Biochemist: Which surface of the target, an avian S100 protein, does this minibinder cover?

Structural biologist: A mostly helical patch, with a nonpolar middle and charged edges.

Biochemist: Here is the target: MSTPLEDAMNTLIRIFHHYSGKEGDRYKLSKAELKELLASELTDFLSGQNDPLLVDKIMKDLDSNKDNEVDFNEFMTLVAALTVACNDFFEEQLKEEGF

And the starting binder, our first lead: SLLKRRMLRSADRLEELVENGASDEEIIRQAEKLLRIAKQSKSRRVRMNAARLLYMIREYVRGLLSESEVKIYTTVLRIIINNQ

Folding the sequences together gives this model.
């Protein structure tokens, strides 16, 4: 029986490969696959977004090796950014730093 | 809103400076400007993440954080601002 943290890790891995496994390089996300992943898996977070270039911008931010695809490590950079941004406990640190 | 628009323009300018290799001083000043604007937001999450971005910019100019990491956090801040 896996722990909740192990379940979360396995879920992230499974979701990435579900979308990356559809076409082309089965271990990297194309722009179309990234768009589908974001639209399907981050609906609440992205519900207010109407920028048609958002996926292009995310792809450009993450694609450090310039191959126009996102590997799992780059995907995890996005996941970390989103998780940190949603961490409401940071408010106490902000007050201590004078913000 | 006017505040939202000012924050988004400031975030766009910050990303431009990073991409174009502006001086460390210019980049830090722009991140500080974004935080000053964001402090007017009623959104706690906007204020917190603007402060986090300034911290990350300081790490970036020291070579401790990648351009990709800074750019994705800037994009995430835009998403949060737009959710207001």
């Amino acid at each position: 029986m896996s722990t909740p943290l192990e379940d979360a890790m396995n879920t992230l891995i499974r979701i990435f490969h579900h979308y990356s496994g559809k076409e082309g390089d089965r271990y990297k996300l194309s722009k179309a696959e990234l768009k589908e992943l974001l639209a399907s898996e981050l609906t609440d977070f992205l519900s207010g977004q109407n920028d048609p270039l958002l996926v292009d911008k995310i792809m450009k931010d993450l694609d450090s090796n310039k191959d126009n695809e996102v590997d799992f490590n780059e995907f995890m950079t996005l996941v970390a950014a989103l998780t940190v941004a949603c961490n409401d406990f940071f408010e106490e640190q902000l007050k201590e730093e004078g913000f | 809103s006017l505040l939202k628009r000012r924050m988004l323009r400031s975030a766009d300018r910050l990303e431009e400076l990073v991409e174009n290799g502006a001086s460390d001083e210019e980049i830090i000043r722009q991140a500080e400007k974004l935080l000053r604007i964001a402090k007017q937001s009623k959104s706690r999450r906007v204020r917190m993440n603007a402060a986090r971005l300034l911290y990350m910019i300081r790490e970036y100019v020291r070579g401790l954080l990648s351009e990709s990491e800074v750019k994705i956090y800037t994009t995430v801040l835009r998403i949060i601002i737009n959710n207001q």

Structural biologist: All the structures and effects on binding we discuss are computed, not measured.

Biochemist: The first trial combines binder edits E15->D and K71->F. E15 forms a salt bridge with target K57 but sits near the like-charged D61, which K71 lies against. Does the modelled complex tighten or loosen?

Structural biologist: It loosens greatly. No reliable binding arrangement emerges, and either edit could be responsible.

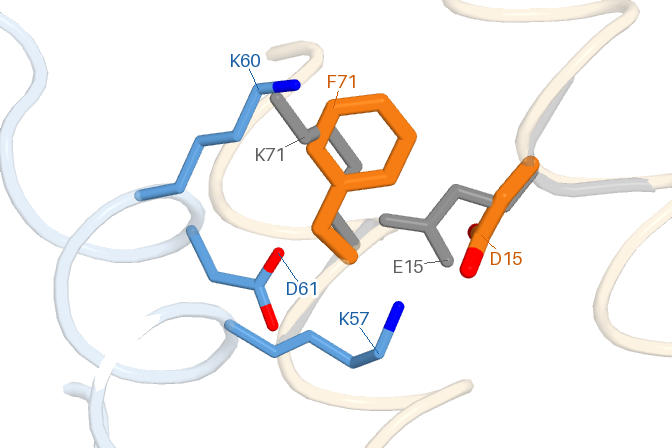
E15->D and K71->F overlaid on the earlier pose near target K57, K60 and D61, with old side chains gray, new ones orange and target residues blue. Only one of the repeated predictions is pictured each time, with dashes for its possible hydrogen bonds; the text follows the consensus of the predictions, so the two can differ.

Biochemist: How does K71->Y alone alter the interaction?

Structural biologist: The predicted interaction is greatly diminished, again without a dependable pose. Target D61 probably suits a flexible, positive neighbor better than an aromatic ring.

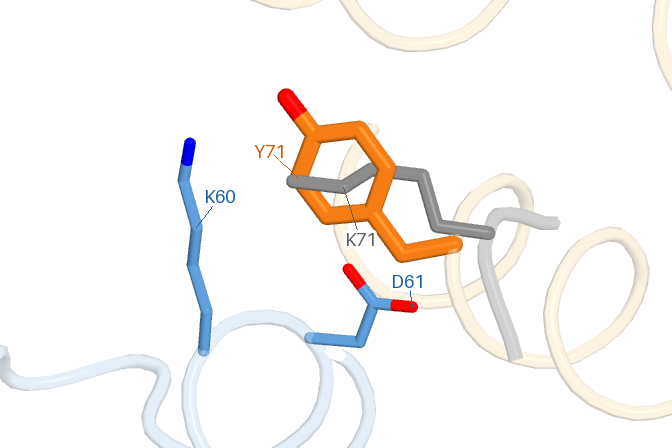
K71->Y near target K60 and D61.

Biochemist: A51, in the binder's third helix, touches target F99. How would A51->G fare against the current lead?

Structural biologist: Likely better, so it becomes the current lead. G51 has no lasting contact, but binder R52 gains a hydrogen bond to the backbone of target N87. Removing the methyl may let the helix settle differently.

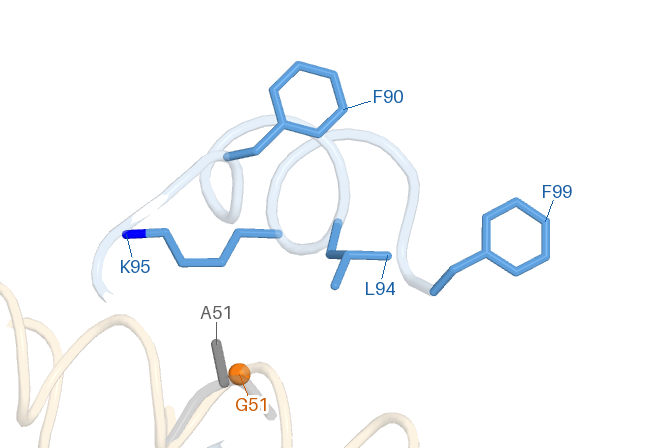
A51->G near target F90, L94, K95 and F99.

Biochemist: Next come M48->I, R58->N and Y73->L. M48 rests on target D88 and E91, Y73 on A81 and V84, and R58 has no steady partner. Are they likely to hurt?

Structural biologist: Yes, badly, in the prediction. I48 trades target E91 for E92, L73 keeps only A81, and N58 stays unengaged. Binder R52 loses its hydrogen bonds to the target backbone at V84 and N87, which may matter, but no edit can be singled out.

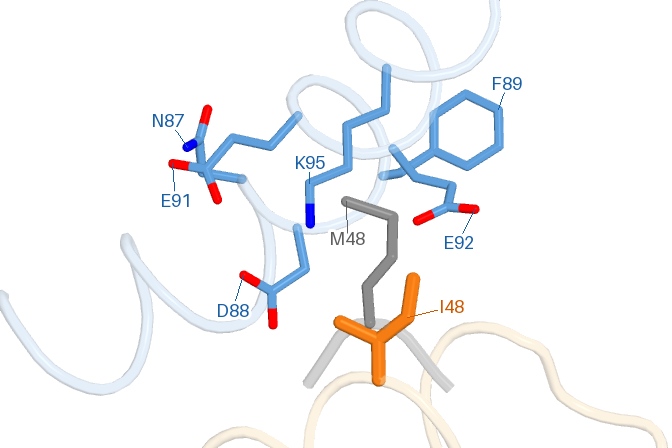
M48->I near target N87, D88, F89, E91, E92 and K95.

Biochemist: In the fourth helix, I72 nestles among target I58, D61, L62 and L78, and N83 hydrogen-bonds to target Q49. Would I72->L with N83->F strengthen binding?

Structural biologist: No, predicted binding weakens sharply, and the binder finds no convincing placement. Altered nonpolar packing and a lost polar contact are both plausible causes.

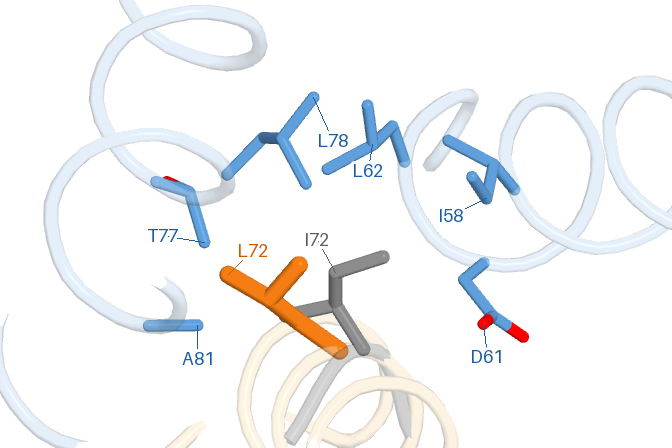
I72->L overlaid on the earlier pose near target I58, D61, L62, T77, L78 and A81.

Biochemist: Does N83->Q alone tighten or loosen the complex?

Structural biologist: Neither; the modelled strength is about unchanged, and the current lead stays. Q83 hydrogen-bonds to the backbone of target F45 instead of Q49, apparently an even trade.

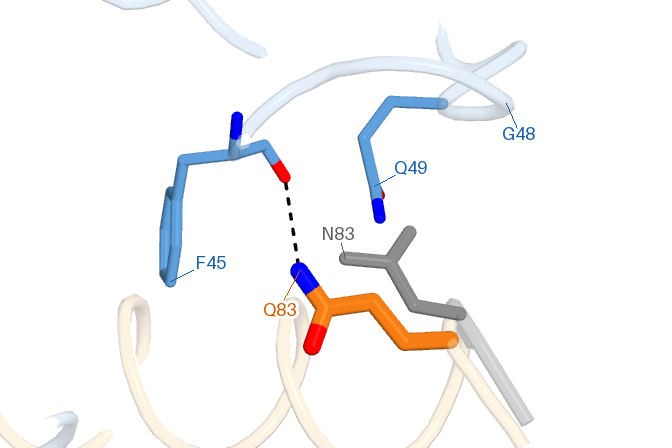
N83->Q near target F45, G48 and Q49.

Biochemist: What does E15->K with I72->L do? That reverses the charge beside target K57 and D61 and reshapes the contact around I58.

Structural biologist: The predicted interaction is diminished. K15 forms a salt bridge with target D61, while L72 leaves I58 and reaches T77 and A81. Leucine may fit this hollow poorly despite its spread.

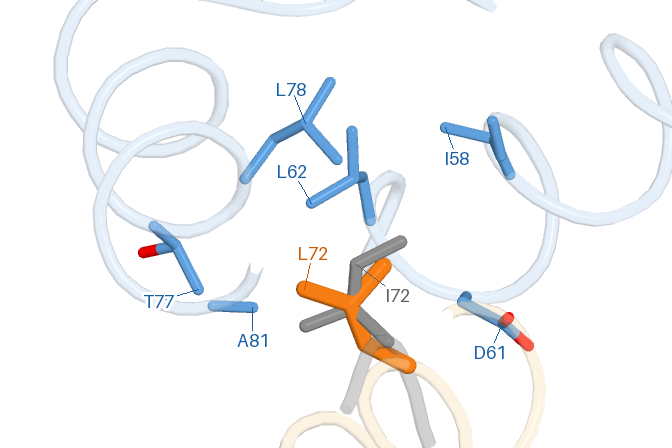
I72->L near target I58, D61, L62, T77, L78 and A81.

Biochemist: And how would E15->K with I72->V fare, replacing the same two residues?

Structural biologist: Likely better, and both edits enter the current lead. K15 again pairs with target D61, V72 touches D61, L62 and L78, and binder Y73 gains target A85. Only position 72 differs from the previous trial, so valine is favored over leucine, perhaps because it branches near the backbone, like isoleucine. The contribution of K15 isn't isolated.

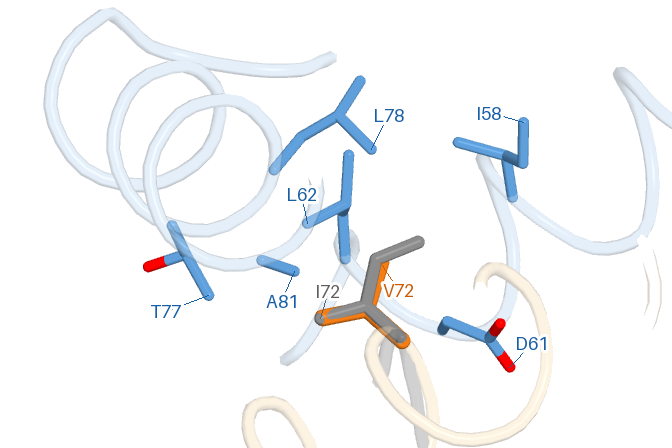
I72->V near target I58, D61, L62, T77, L78 and A81.

Biochemist: Now K15->T, R44->F and E69->A. K15 has that salt bridge, R44 grazes target F90, and E69 grazes target T77. Is this likely to hurt?

Structural biologist: Yes, it likely does. F44 settles against target E91, L94 and F99, and A69 still skims T77, but T15 disengages. Binder V76 and I80 also lose target A81 and A85, respectively. These losses may outweigh the new aromatic packing.

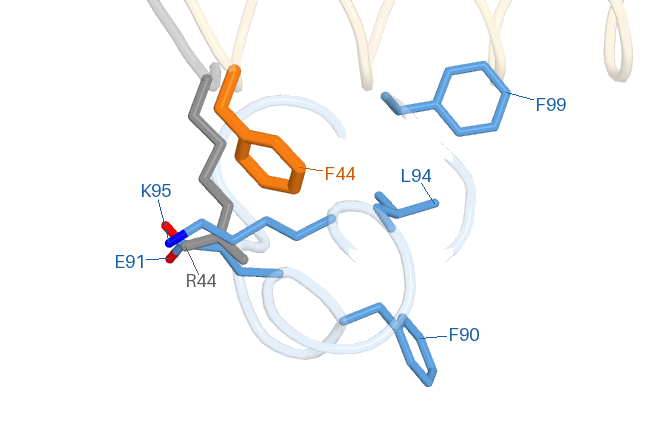
R44->F near target F90, E91, L94, K95 and F99.

Biochemist: V76 sits against target A81 and L82. Would V76->F make binding stronger?

Structural biologist: No, the model has it far weaker. F76 adds target F45 and L78, but binder V72 loses L78, and binder R45 and M48 lose packing too. The ring probably crowds a space sized for valine.

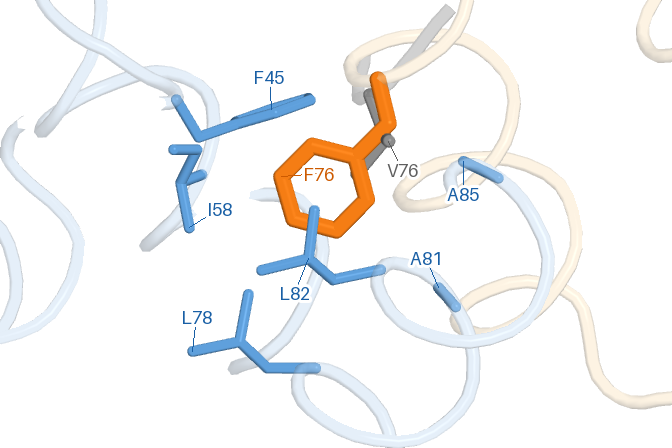
V76->F near target F45, I58, L78, A81, L82 and A85.

Biochemist: In the current lead, N83 hydrogen-bonds to both target Q49 and the F45 backbone. Does N83->Q tighten or loosen this complex?

Structural biologist: Neither, by prediction, so it isn't kept. Q83 retains only the bond to F45, suggesting that the one to Q49 is dispensable.

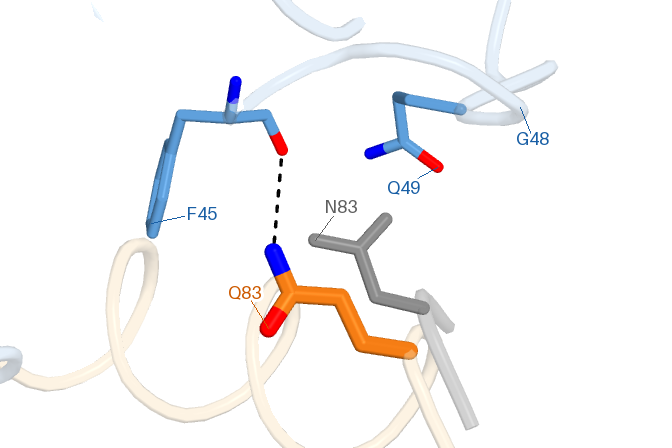
N83->Q near target F45, G48 and Q49.

Biochemist: Take R45->V, S68->R and K71->Y. R45 pairs with target D88 and contacts C86, S68 hydrogen-bonds to the backbone of target D61, and K71 lies against D61. How does the interaction change?

Structural biologist: It is greatly diminished in the model, with no trustworthy pose. K71->Y did that alone earlier, so we learn little about the other edits.

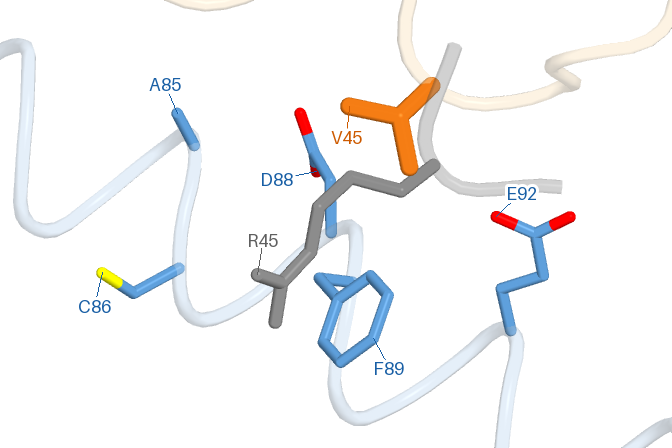
R45->V near target A85, C86, D88, F89 and E92.

Biochemist: How would K15->M with R78->N fare? K15 pairs with target D61, while R78 sits near the like-charged target K57.

Structural biologist: Likely far worse. M15 only brushes D61, N78 has no stable partner, and binder Y73 loses target A85. Losing the salt bridge may cost more than relieving the repulsion gains, though the edits aren't separated.

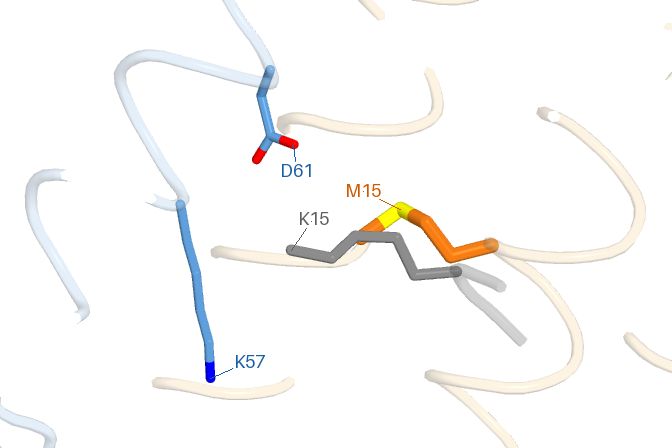
K15->M near target K57 and D61.

Biochemist: Next are L65->A, Y73->F and N83->Q. L65 is in a loop with no steady target contact, Y73 covers target A81, V84 and A85, and N83 bonds to target F45 and Q49. Are they likely to hurt?

Structural biologist: No, they should help, and all three join the current lead. F73 covers the same residues, A65 stays unengaged, and Q83 keeps the F45 bond. Since N83->Q alone was neutral, the gain probably involves the other edits. Dropping a hydroxyl could suit that nonpolar patch, but the contacts don't settle it.

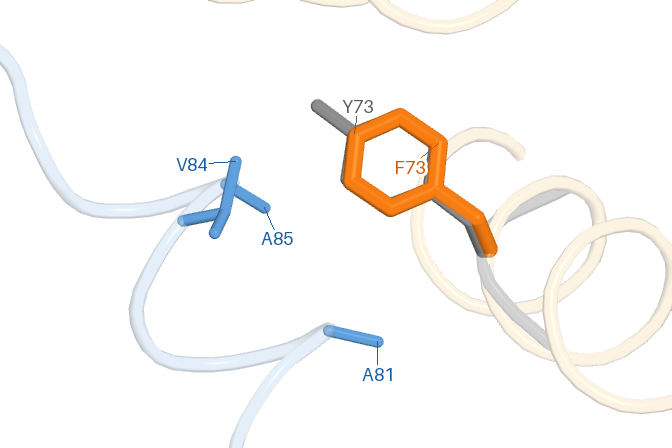
Y73->F near target A81, V84 and A85.

Biochemist: N49 touches target A85 and hydrogen-bonds to its backbone. Would N49->W strengthen binding?

Structural biologist: No, it is expected to weaken greatly. W49 lies on target V84 and A85 without that bond. Binder R45 switches from target D88 to E92, and binder R52 loses its bond to the V84 backbone. The bulky ring seems to displace a polar network.

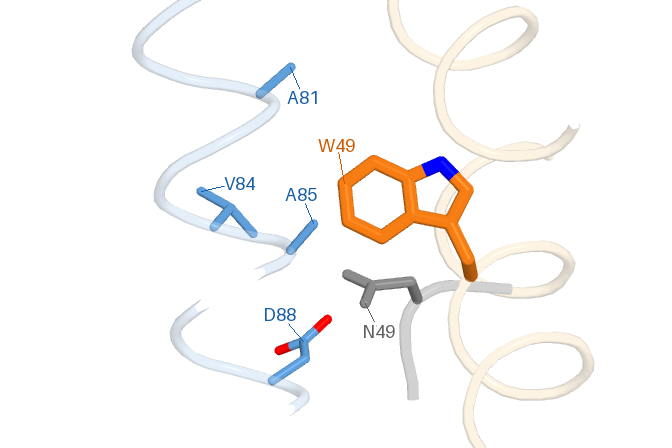
N49->W near target A81, V84, A85 and D88.

Biochemist: N82 makes only glancing contact with target Q49. Does N82->S tighten or loosen the complex?

Structural biologist: Neither; modelled binding is about the same, and the current lead stands. S82 loses that contact, which probably contributed little.

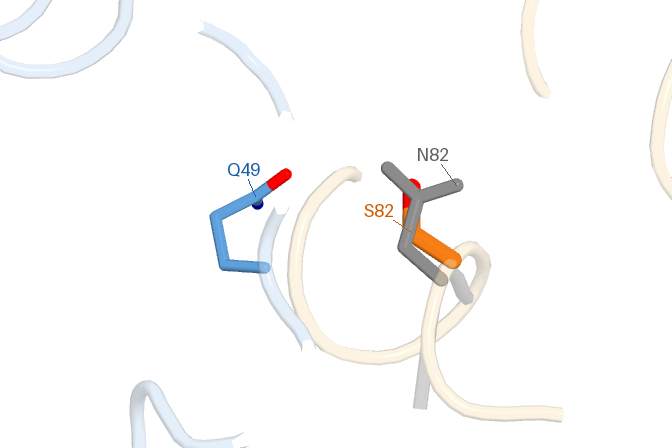
N82->S near target Q49.

Biochemist: M48 rests on target E91, and N49 bonds to the backbone of target A85. What do M48->F and N49->K do together?

Structural biologist: The predicted interaction is greatly diminished, and no credible pose remains. This fits a need for a small polar residue at binder position 49, though F48 may share the blame.

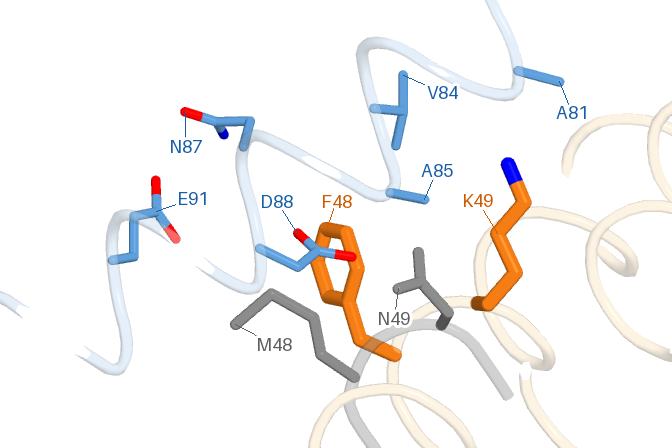
N49->K and M48->F near target A81, V84, A85, N87, D88 and E91.

Biochemist: How would K15->R with E19->A fare? K15 pairs with target D61, and E19 pairs with target K60 while lying near D61.

Structural biologist: Likely worse. R15 keeps the salt bridge and adds a hydrogen bond to the backbone of target K57, but A19 disengages. The lost pairing with K60 is a plausible cause, though arginine may contribute.

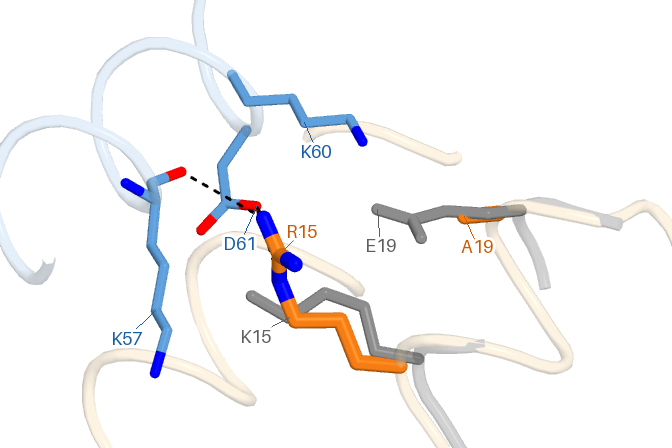
K15->R and E19->A near target K57, K60 and D61.

Biochemist: Which design is best overall?

Structural biologist: The one carrying E15->K, A51->G, L65->A, I72->V, Y73->F and N83->Q. It is predicted to bind far better than the start, with a confidently modelled interface.

Its sequence is: SLLKRRMLRSADRLKELVENGASDEEIIRQAEKLLRIAKQSKSRRVRMNAGRLLYMIREYVRGLASESEVKVFTTVLRIIINQQ

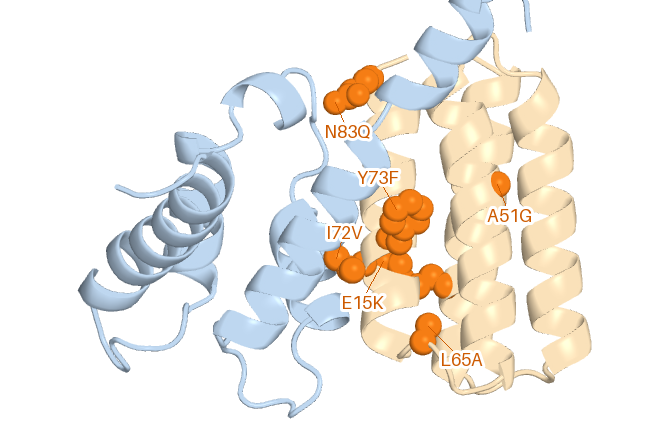
The final complex, with the target pale blue, the binder pale orange and side chains that differ from the start as orange spheres.

Biochemist: So what does this target want from a binder?

Structural biologist: The predictions favor a closely fitted nonpolar face on the binder's fourth helix: compact V72 and V76 against target L62, L78 and L82, and F73 over target A81, V84 and A85. Binder I79 and I80 complete that face near target F45, though neither was varied.

Around it, they favor polar partners: binder K15 and K71 at target D61, E19 at target K60, R45 at target D88, and N49 and R52 bonding to the target backbone, with glycine at binder position 51. Several of these preferences rest on combined edits or contacts alone. Binder position 82 tolerates serine, and 83 takes either amide.

They argue against aromatic rings at binder positions 49, 71 and 76, and against leucine at 72. Touching more of this target is no gain if it unseats the neighboring contacts.